Student: The target is a Cupin 2 conserved barrel domain protein from Caldicellulosiruptor.

Target sequence: MPKRNIKEEPVMFGDPGFSSWGIAYYKKGQKNIVERHTHDCDEYYFVLEGKLKVTSEDKEYILEKGDMLWTKMGDFHEIVEALEDTTMFWLEGPLMGKRRKGHQYEL

Starting binder: MKLKDVYEKLKKSGKYDVVFFEDPEDGLIFLFILDKETKPAIVMFKKNATVENLKSKIKKLIEETGAEFAKELLELLNS

Predicted starting complex, target first:
């Protein structure tokens, strides 16, 4: 199960660092937000506000405020629906010797 | 000094990418600090987090890894 509670610990210290990050905003009822895909790095979602339905390795998870999802490199994941207005920070670990091609599965 | 002031101080230094979020309803705080050049980072995601919580986590990171990023960050926070 990739879902973690991180309230007491930092998520990570990168070695040699993180490759990308951002803040996403979704409206309640928004669906098919990010299609099923994978990365050549670890990825982390932090739900700052709201409620988000996601999948990781084809299992469904409901992330609420204070929840984190850690998807390991190579895991397929998907953002299915915002069940409430949602603010989420996403963070990606170091690439495994490859440069990301601008969200390849979407291009 | 509060974590919001830490965010402002780090942002002004020009050395870090910093994201700060504070939920007034339940006190949930998210703080992300990344060194722009070398890309190491720390995340704190905690209700009612304090500057002391942040410094404590940085000190532990220094003890465990010796990371230069963590040493420089702590020095800046103590200045």
């Amino acid at each position: 199960m990739p879902k973690r509670n991180i309230k007491e610990e930092p998520v990570m210290f990168g070695d040699p660092g993180f490759s990308s990050w951002g803040i996403a905003y979704y409206k309640k009822g928004q669906k098919n937000i990010v299609e099923r895909h994978t990365h050549d790095c670890d990825e982390y979602y932090f739900v700052l506000e709201g409620k988000l339905k996601v999948t990781s390795e084809d299992k469904e998870y409901i992330l609420e405020k204070g929840d984190m999802l850690w998807t390991k490199m190579g895991d397929f994941h998907e953002i299915v629906e915002a069940l409430e207005d949602t603010t989420m920070f996403w963070l990606e670990g170091p690439l495994m010797g490859k440069r990301r091609k601008g969200h390849q599965y979407e291009l | 000094m509060k974590l919001k002031d830490v965010y402002e101080k780090l942002k002004k230094s020009g050395k870090y990418d910093v994201v700060f979020f504070e939920d007034p309803e339940d006190g949930l705080i998210f703080l992300f600090i990344l060194d722009k050049e070398t890309k190491p980072a720390i995340v704190m995601f905690k209700k009612n987090a304090t500057v002391e919580n942040l410094k404590s986590k940085i000190k532990k990171l220094i003890e465990e890894t010796g990371a230069e990023f963590a040493k420089e960050l702590l020095e800046l926070l103590n200045s």

All structures and outcomes here are computational predictions, not assay measurements.

The first trial mutates the binder's leucine 28 to phenylalanine, valine 43 to alanine and phenylalanine 45 to glycine. Leu28 touches target Lys65 and Gly66, Val43 touches target Phe46, and Phe45 lies against target Ile6, Phe46, Leu48 and Gly66. Is this enhancing, neutral or detrimental?

Tutor: Strongly detrimental in the prediction, with no reliable placement on the target. Shrinking two side chains on the binder's third strand probably strips away hydrophobic packing. The starting design remains the reference, our best so far.

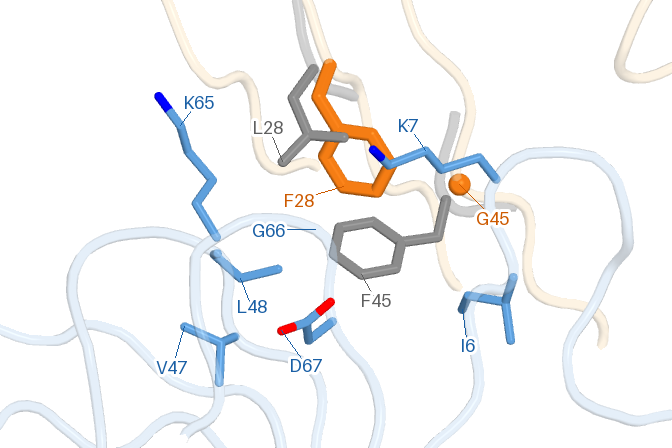
Phenylalanine 45 to glycine and leucine 28 to phenylalanine, overlaid on the reference pose near target Ile6, Leu48 and Lys65, with old side chains gray, new ones orange and target residues blue. Only one of the repeated predictions is pictured each time, with dashes for its possible hydrogen bonds; some don't hold up in repeat predictions, and the text doesn't count them.

Student: Would phenylalanine 21 to methionine, aspartate 26 to leucine and lysine 57 to glutamine improve the binder? The old residues meet target Leu48, Lys65 and Glu9, respectively.

Tutor: Probably not; it looks worse, and its pose is uncertain. Leucine cannot keep the salt bridge from the binder's loop to target Lys65, which is one possible cause.

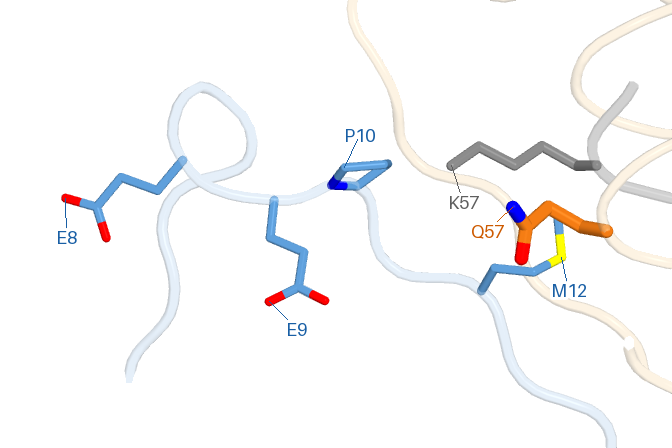
Lysine 57 to glutamine near target Glu9 and Pro10.

Student: Leucine 34 touches target Trp21, and alanine 41 touches target Phe18. Do leucine 34 to alanine and alanine 41 to glycine weaken or strengthen binding?

Tutor: They strengthen predicted binding, and this becomes the reference. Ala34 still reaches target Trp21, while Gly41 makes a backbone hydrogen bond with target Gly14. Binder Phe32 gains target Phe18, and binder Lys39 gains target Trp21. Smaller side chains may let the chains settle closer.

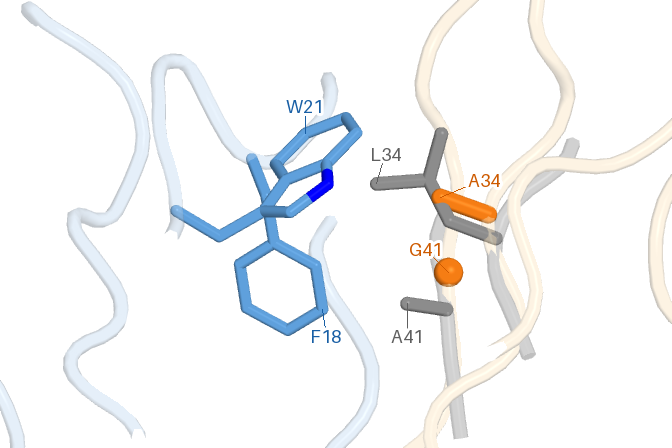
Alanine 41 to glycine and leucine 34 to alanine beside target Phe18 and Trp21.

Student: Take phenylalanine 21 to leucine, lysine 39 to phenylalanine and leucine 61 to tryptophan. Phe21 touches target Leu48, Leu61 touches target Phe13, and Lys39 meets target Gly17, Trp21 and the Phe18 backbone. Does this undermine the reference?

Tutor: Yes, it is predicted to. Leu21 keeps its partner, but Phe39 loses target Trp21, Trp61 moves to target Gly14 and Asp15, and the pose shifts. The added rings may fit poorly there.

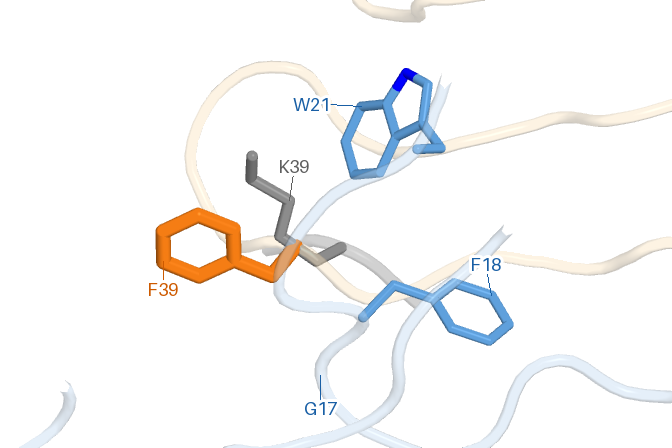
Lysine 39 to phenylalanine near target Gly17, Phe18 and Trp21.

Student: How would you classify aspartate 23 to asparagine with glycine 41 to tyrosine? Asp23 pairs with target Lys65 but sits near the like-charged target Glu49; Gly41 bonds to target Gly14.

Tutor: Very detrimental, as modelled. The binder shifts, Asn23 has no lasting partner, and Tyr41 only grazes target Met12. Binder Ala34 and Lys39 both lose target Trp21. A large ring at 41 may prevent the backbones from approaching.

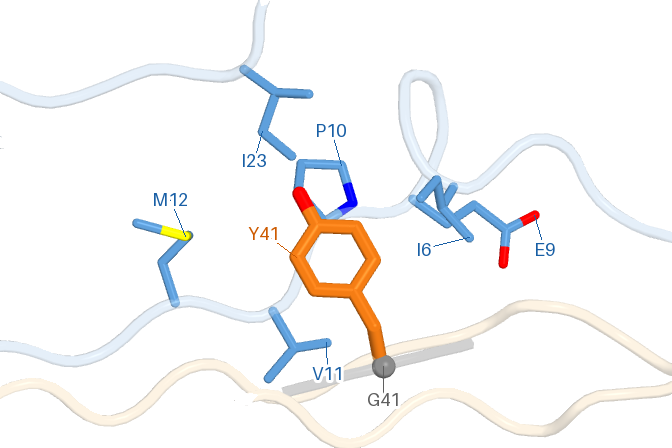
Glycine 41 to tyrosine near target Val11 and Met12, with the old binder overlaid on the new pose.

Student: Would phenylalanine 30 to leucine and proline 40 to glutamate make it better? Phe30 rests on target Phe46, Leu48 and Phe89; Pro40 brushes target Phe13, Gly14, Pro16 and Gly17.

Tutor: Probably, yes, and both carry forward. Leu30 keeps all three hydrophobic partners, so a ring appears unnecessary. Glu40 sits near target Asp15, an unfavorable charge pairing, so the contacts don't explain the gain. Replacing proline might help the binder's strand form.

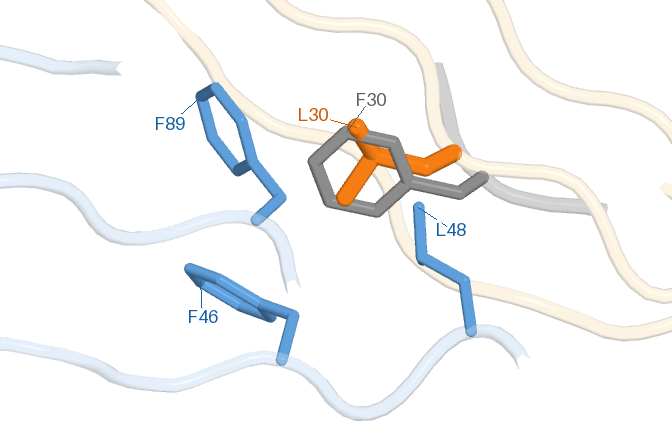
Phenylalanine 30 to leucine among target Phe46, Leu48 and Phe89.

Student: Do aspartate 23 to glutamate and isoleucine 58 to threonine weaken or strengthen binding? Asp23 still lies by target Glu49 and Lys65; Ile58, in a helix, has no regular partner.

Tutor: Neither; predicted binding is about steady, so the reference stays. Glu23 keeps both the salt bridge and the like-charged neighbor, and Thr58 stays off the target. The charge balance probably changes little.

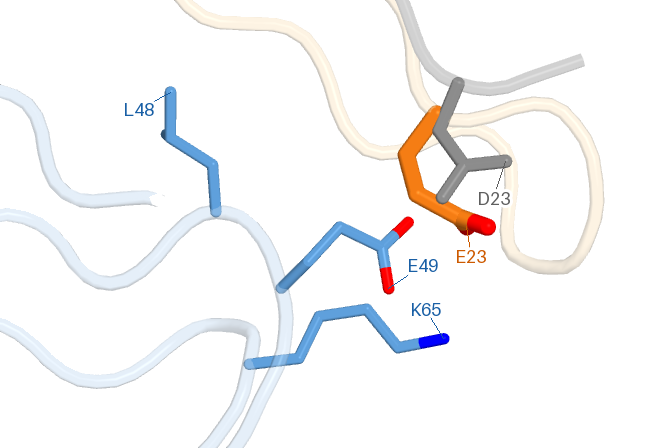
Aspartate 23 to glutamate near target Glu49 and Lys65.

Student: Do phenylalanine 32 to methionine, phenylalanine 45 to lysine and leucine 61 to methionine undermine the reference? Phe32 touches target Phe18, Trp21, Phe89 and Leu91, Phe45 covers its patch around target Phe46, and Leu61 now lacks a steady partner.

Tutor: Yes, severely in the prediction, leaving no trustworthy pose. Two well-packed rings disappear, and burying lysine's charge against a hydrophobic patch is likely costly.

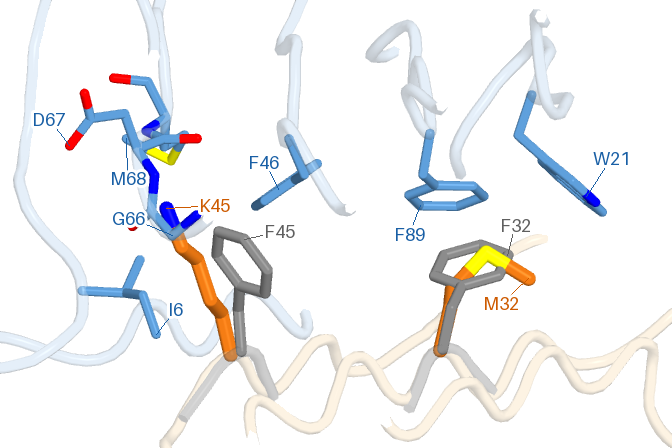
Phenylalanine 45 to lysine and phenylalanine 32 to methionine, overlaid on the reference pose near target Trp21, Phe46 and Phe89.

Student: How do you class phenylalanine 32 to isoleucine, leucine 61 to methionine and threonine 65 to serine? Only Phe32, in its largely aromatic cluster, consistently touches the target.

Tutor: The predicted effect is strongly detrimental. Ile32 keeps target Phe18 and Phe89 but loses Trp21 and Leu91, and binder Lys39 loses its backbone bond. Met61 reaches target Met12; Ser65 finds nothing. Isoleucine seems too short to span the cluster.

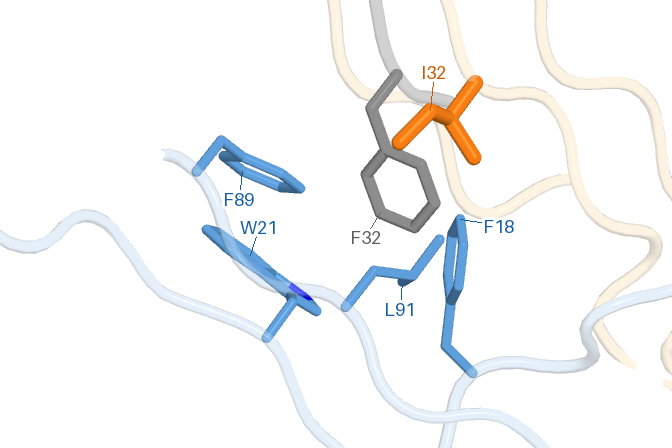
Phenylalanine 32 to isoleucine among target Phe18, Trp21, Phe89 and Leu91.

Student: Would valine 43 to methionine and glutamate 64 to histidine help? Val43 touches target Phe46, while Glu64 has no stable contact.

Tutor: Probably not; it looks worse. Met43 keeps target Phe46 and adds Met12, and His64 remains unengaged, so the contacts offer no explanation. Valine's preference for strands might matter.

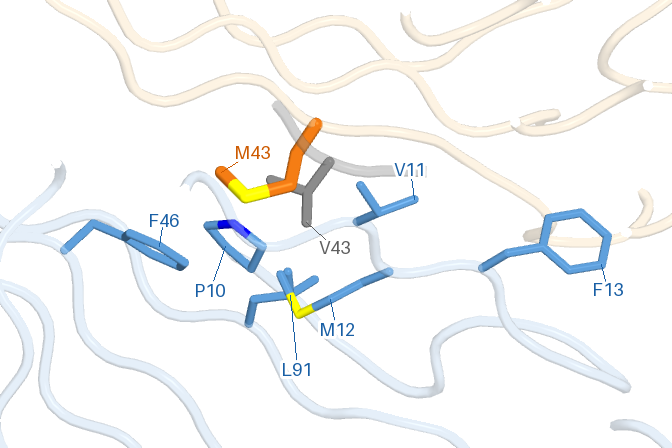
Valine 43 to methionine near target Met12, Phe13 and Phe46.

Student: Do aspartate 5 to glutamate and glycine 41 to alanine weaken or strengthen binding? Asp5 has no steady partner, and Gly41 now only skims target Phe13, Gly14 and Phe18.

Tutor: They weaken predicted binding. Glu5 stays unengaged, while Ala41 touches target Phe18 and bonds to the Gly14 backbone. Those gains don't explain the decline, though it agrees with the earlier improvement when glycine came in.

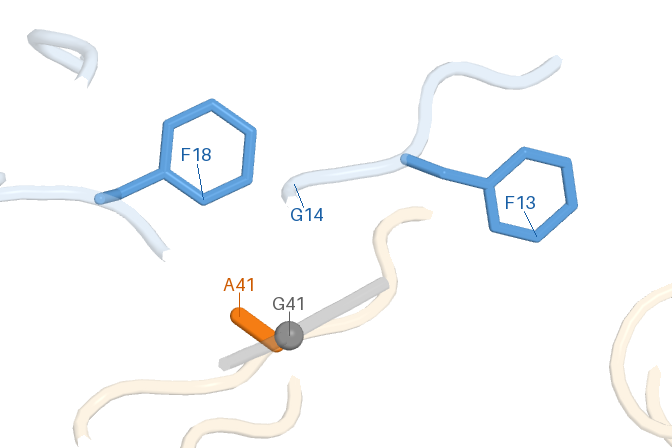
Glycine 41 to alanine beside target Phe13, Gly14 and Phe18.

Student: Do leucine 28 to methionine and leucine 30 to alanine undermine the reference? On the second strand, Leu28 touches target Ile6, Leu48, Lys65 and Gly66, and Leu30 touches target Phe46, Leu48 and Phe89.

Tutor: Yes, the modelled loss is large. The pose moves, Met28 keeps only target Ile6, and Ala30 scarcely reaches target Leu48. Alanine probably leaves this hydrophobic surface underfilled.

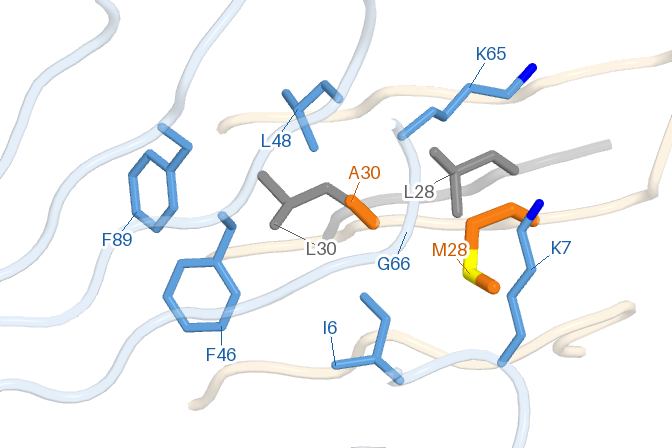
Leucine 28 to methionine and leucine 30 to alanine near target Ile6, Phe46, Leu48 and Phe89.

Student: Are leucine 30 to tryptophan and glycine 41 to glutamate enhancing, neutral or detrimental? Leu30 has those same partners, and Gly41 lightly contacts the target around Gly14.

Tutor: Highly detrimental in the prediction, with no dependable pose. Tryptophan may overfill a site that accepts leucine or phenylalanine, and glutamate brings bulk and charge near target Asp15. Either could be responsible.

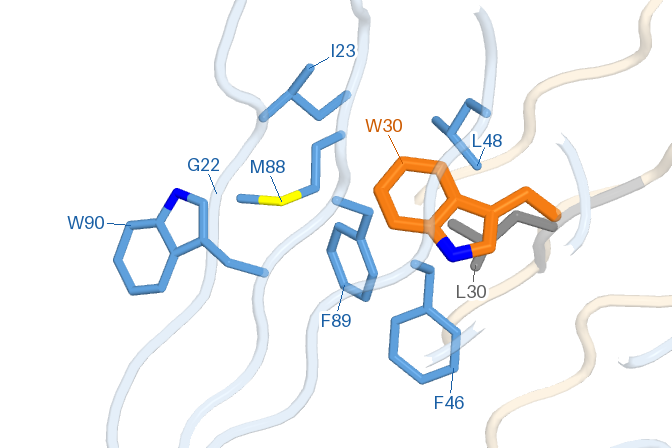
Leucine 30 to tryptophan, overlaid on the reference pose near target Phe46, Leu48 and Phe89.

Student: Would aspartate 23 to asparagine, lysine 47 to leucine and lysine 57 to glycine make it better? Asp23 lies by target Glu49 and Lys65, Lys47 is near target Lys7, and Lys57 now has no consistent partner.

Tutor: Probably, yes; this becomes the reference. Leu47 nestles against target Ile6 and Lys7, Asn23 only brushes its old partners, and Gly57 grazes target Met12. Binder Glu40 now touches target Pro16 and escapes Asp15. Relieving like-charge pairings plausibly outweighs the lost salt bridge. Asn23 also appeared with Tyr41, which makes tyrosine the likelier culprit there.

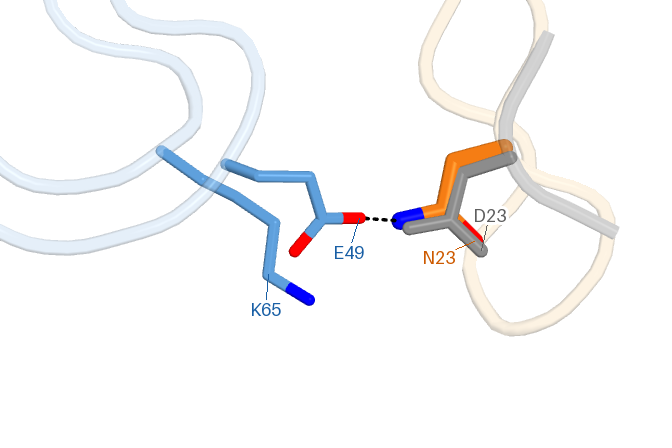
Aspartate 23 to asparagine near target Glu49 and Lys65.

Student: Do valine 43 to phenylalanine and methionine 44 to phenylalanine weaken or strengthen binding? Val43 now touches target Phe13, Phe46 and Leu91 and bonds to the Phe13 backbone; Met44 touches target Met12.

Tutor: They greatly weaken predicted binding. Phe43 adds target Tyr44 and Met68 but loses the backbone bond, and Phe44 hardly meets target Val11 and Met12. The rings may pry the paired strands apart.

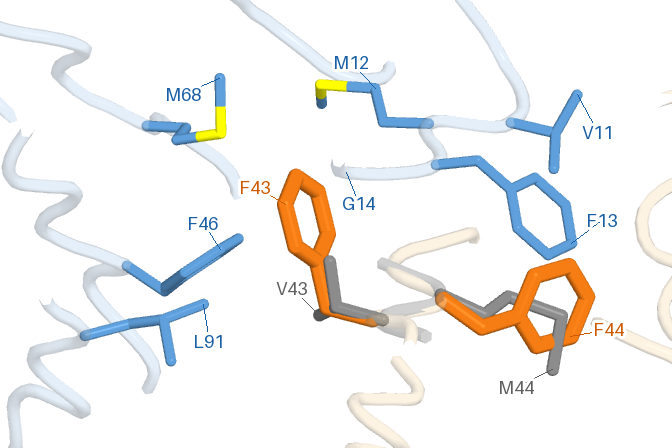
Valine 43 and methionine 44, each to phenylalanine, near target Met12, Phe13 and Phe46.

Student: Do phenylalanine 21 to glutamine, glutamate 40 to phenylalanine and glycine 41 to arginine undermine the reference? Phe21 touches target Leu48 and Glu49, Glu40 touches target Pro16, and Gly41 now bonds to the target's Asp15 backbone.

Tutor: Yes, sharply, as computed. Gln21 touches target Ile23 and Leu48, and Phe40 has no lasting contact. Arg41 keeps its bond and reaches target Phe18 and Trp21, but binder Lys39 loses target Gly17 and its bond to Phe18. Arginine may displace that loop.

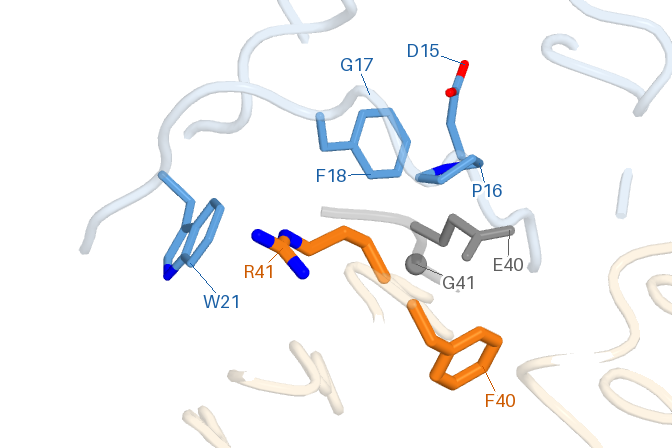
Glycine 41 to arginine and glutamate 40 to phenylalanine near target Asp15, Pro16, Phe18 and Trp21.

Student: How would you classify valine 19 to proline with glycine 41 to arginine? Val19 touches target Ile23 and Phe89, and Gly41 bonds to target Asp15.

Tutor: Strongly detrimental in the prediction, and the placement is unreliable. Proline lacks a backbone hydrogen-bond donor and may disrupt the binder's first strand, while arginine may crowd the target's loop.

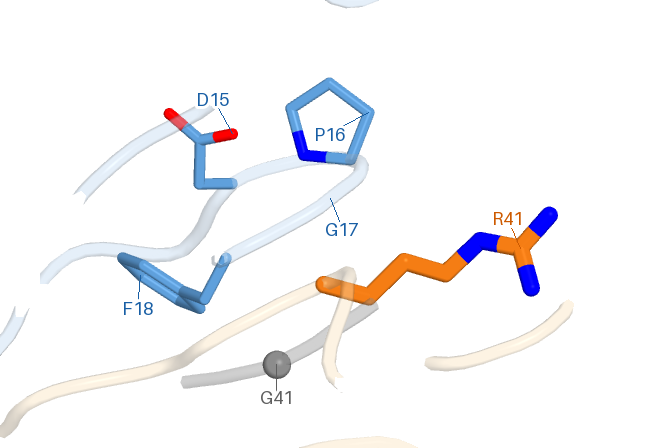
Glycine 41 to arginine, overlaid on the reference pose near target Asp15, Pro16 and Phe18.

Student: Which design is best overall?

Tutor: The reference carrying Asn23, Leu30, Ala34, Glu40, Gly41, Leu47 and Gly57. It is predicted to bind far better than the start, with a confidently modelled interface.

Final binder: MKLKDVYEKLKKSGKYDVVFFENPEDGLILLFIADKETKEGIVMFKLNATVENLKSGIKKLIEETGAEFAKELLELLNS

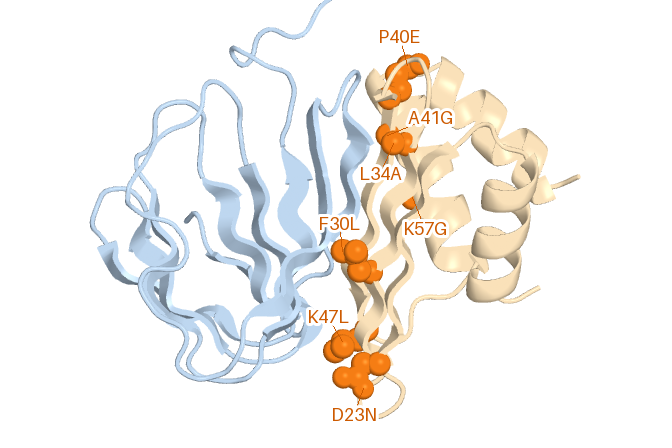
The whole final complex, with the target pale blue, the binder pale orange and side chains that differ from the start as orange spheres.

Student: What does this target want from a binder?

Tutor: The predictions favor a hydrophobic sheet whose third strand pairs with the target's backbone, through binder positions 39, 41, 43 and 45. They favor phenylalanine at 32 against target Phe18 and Trp21, phenylalanine at 45 and leucines at 28 and 30 around target Leu48, and compact valine at 43. Ala34 and Gly41 seem to allow a close approach. At the edges, Asp26 pairs with target Lys65, while uncharged residues at 23 and 47 avoid repulsion.

They disfavor bulk at 41 and 43, very small or very large side chains at 30, losing the rings at 32 and 45, and proline at 19. Since mutations always came in groups, each of these preferences is an inference.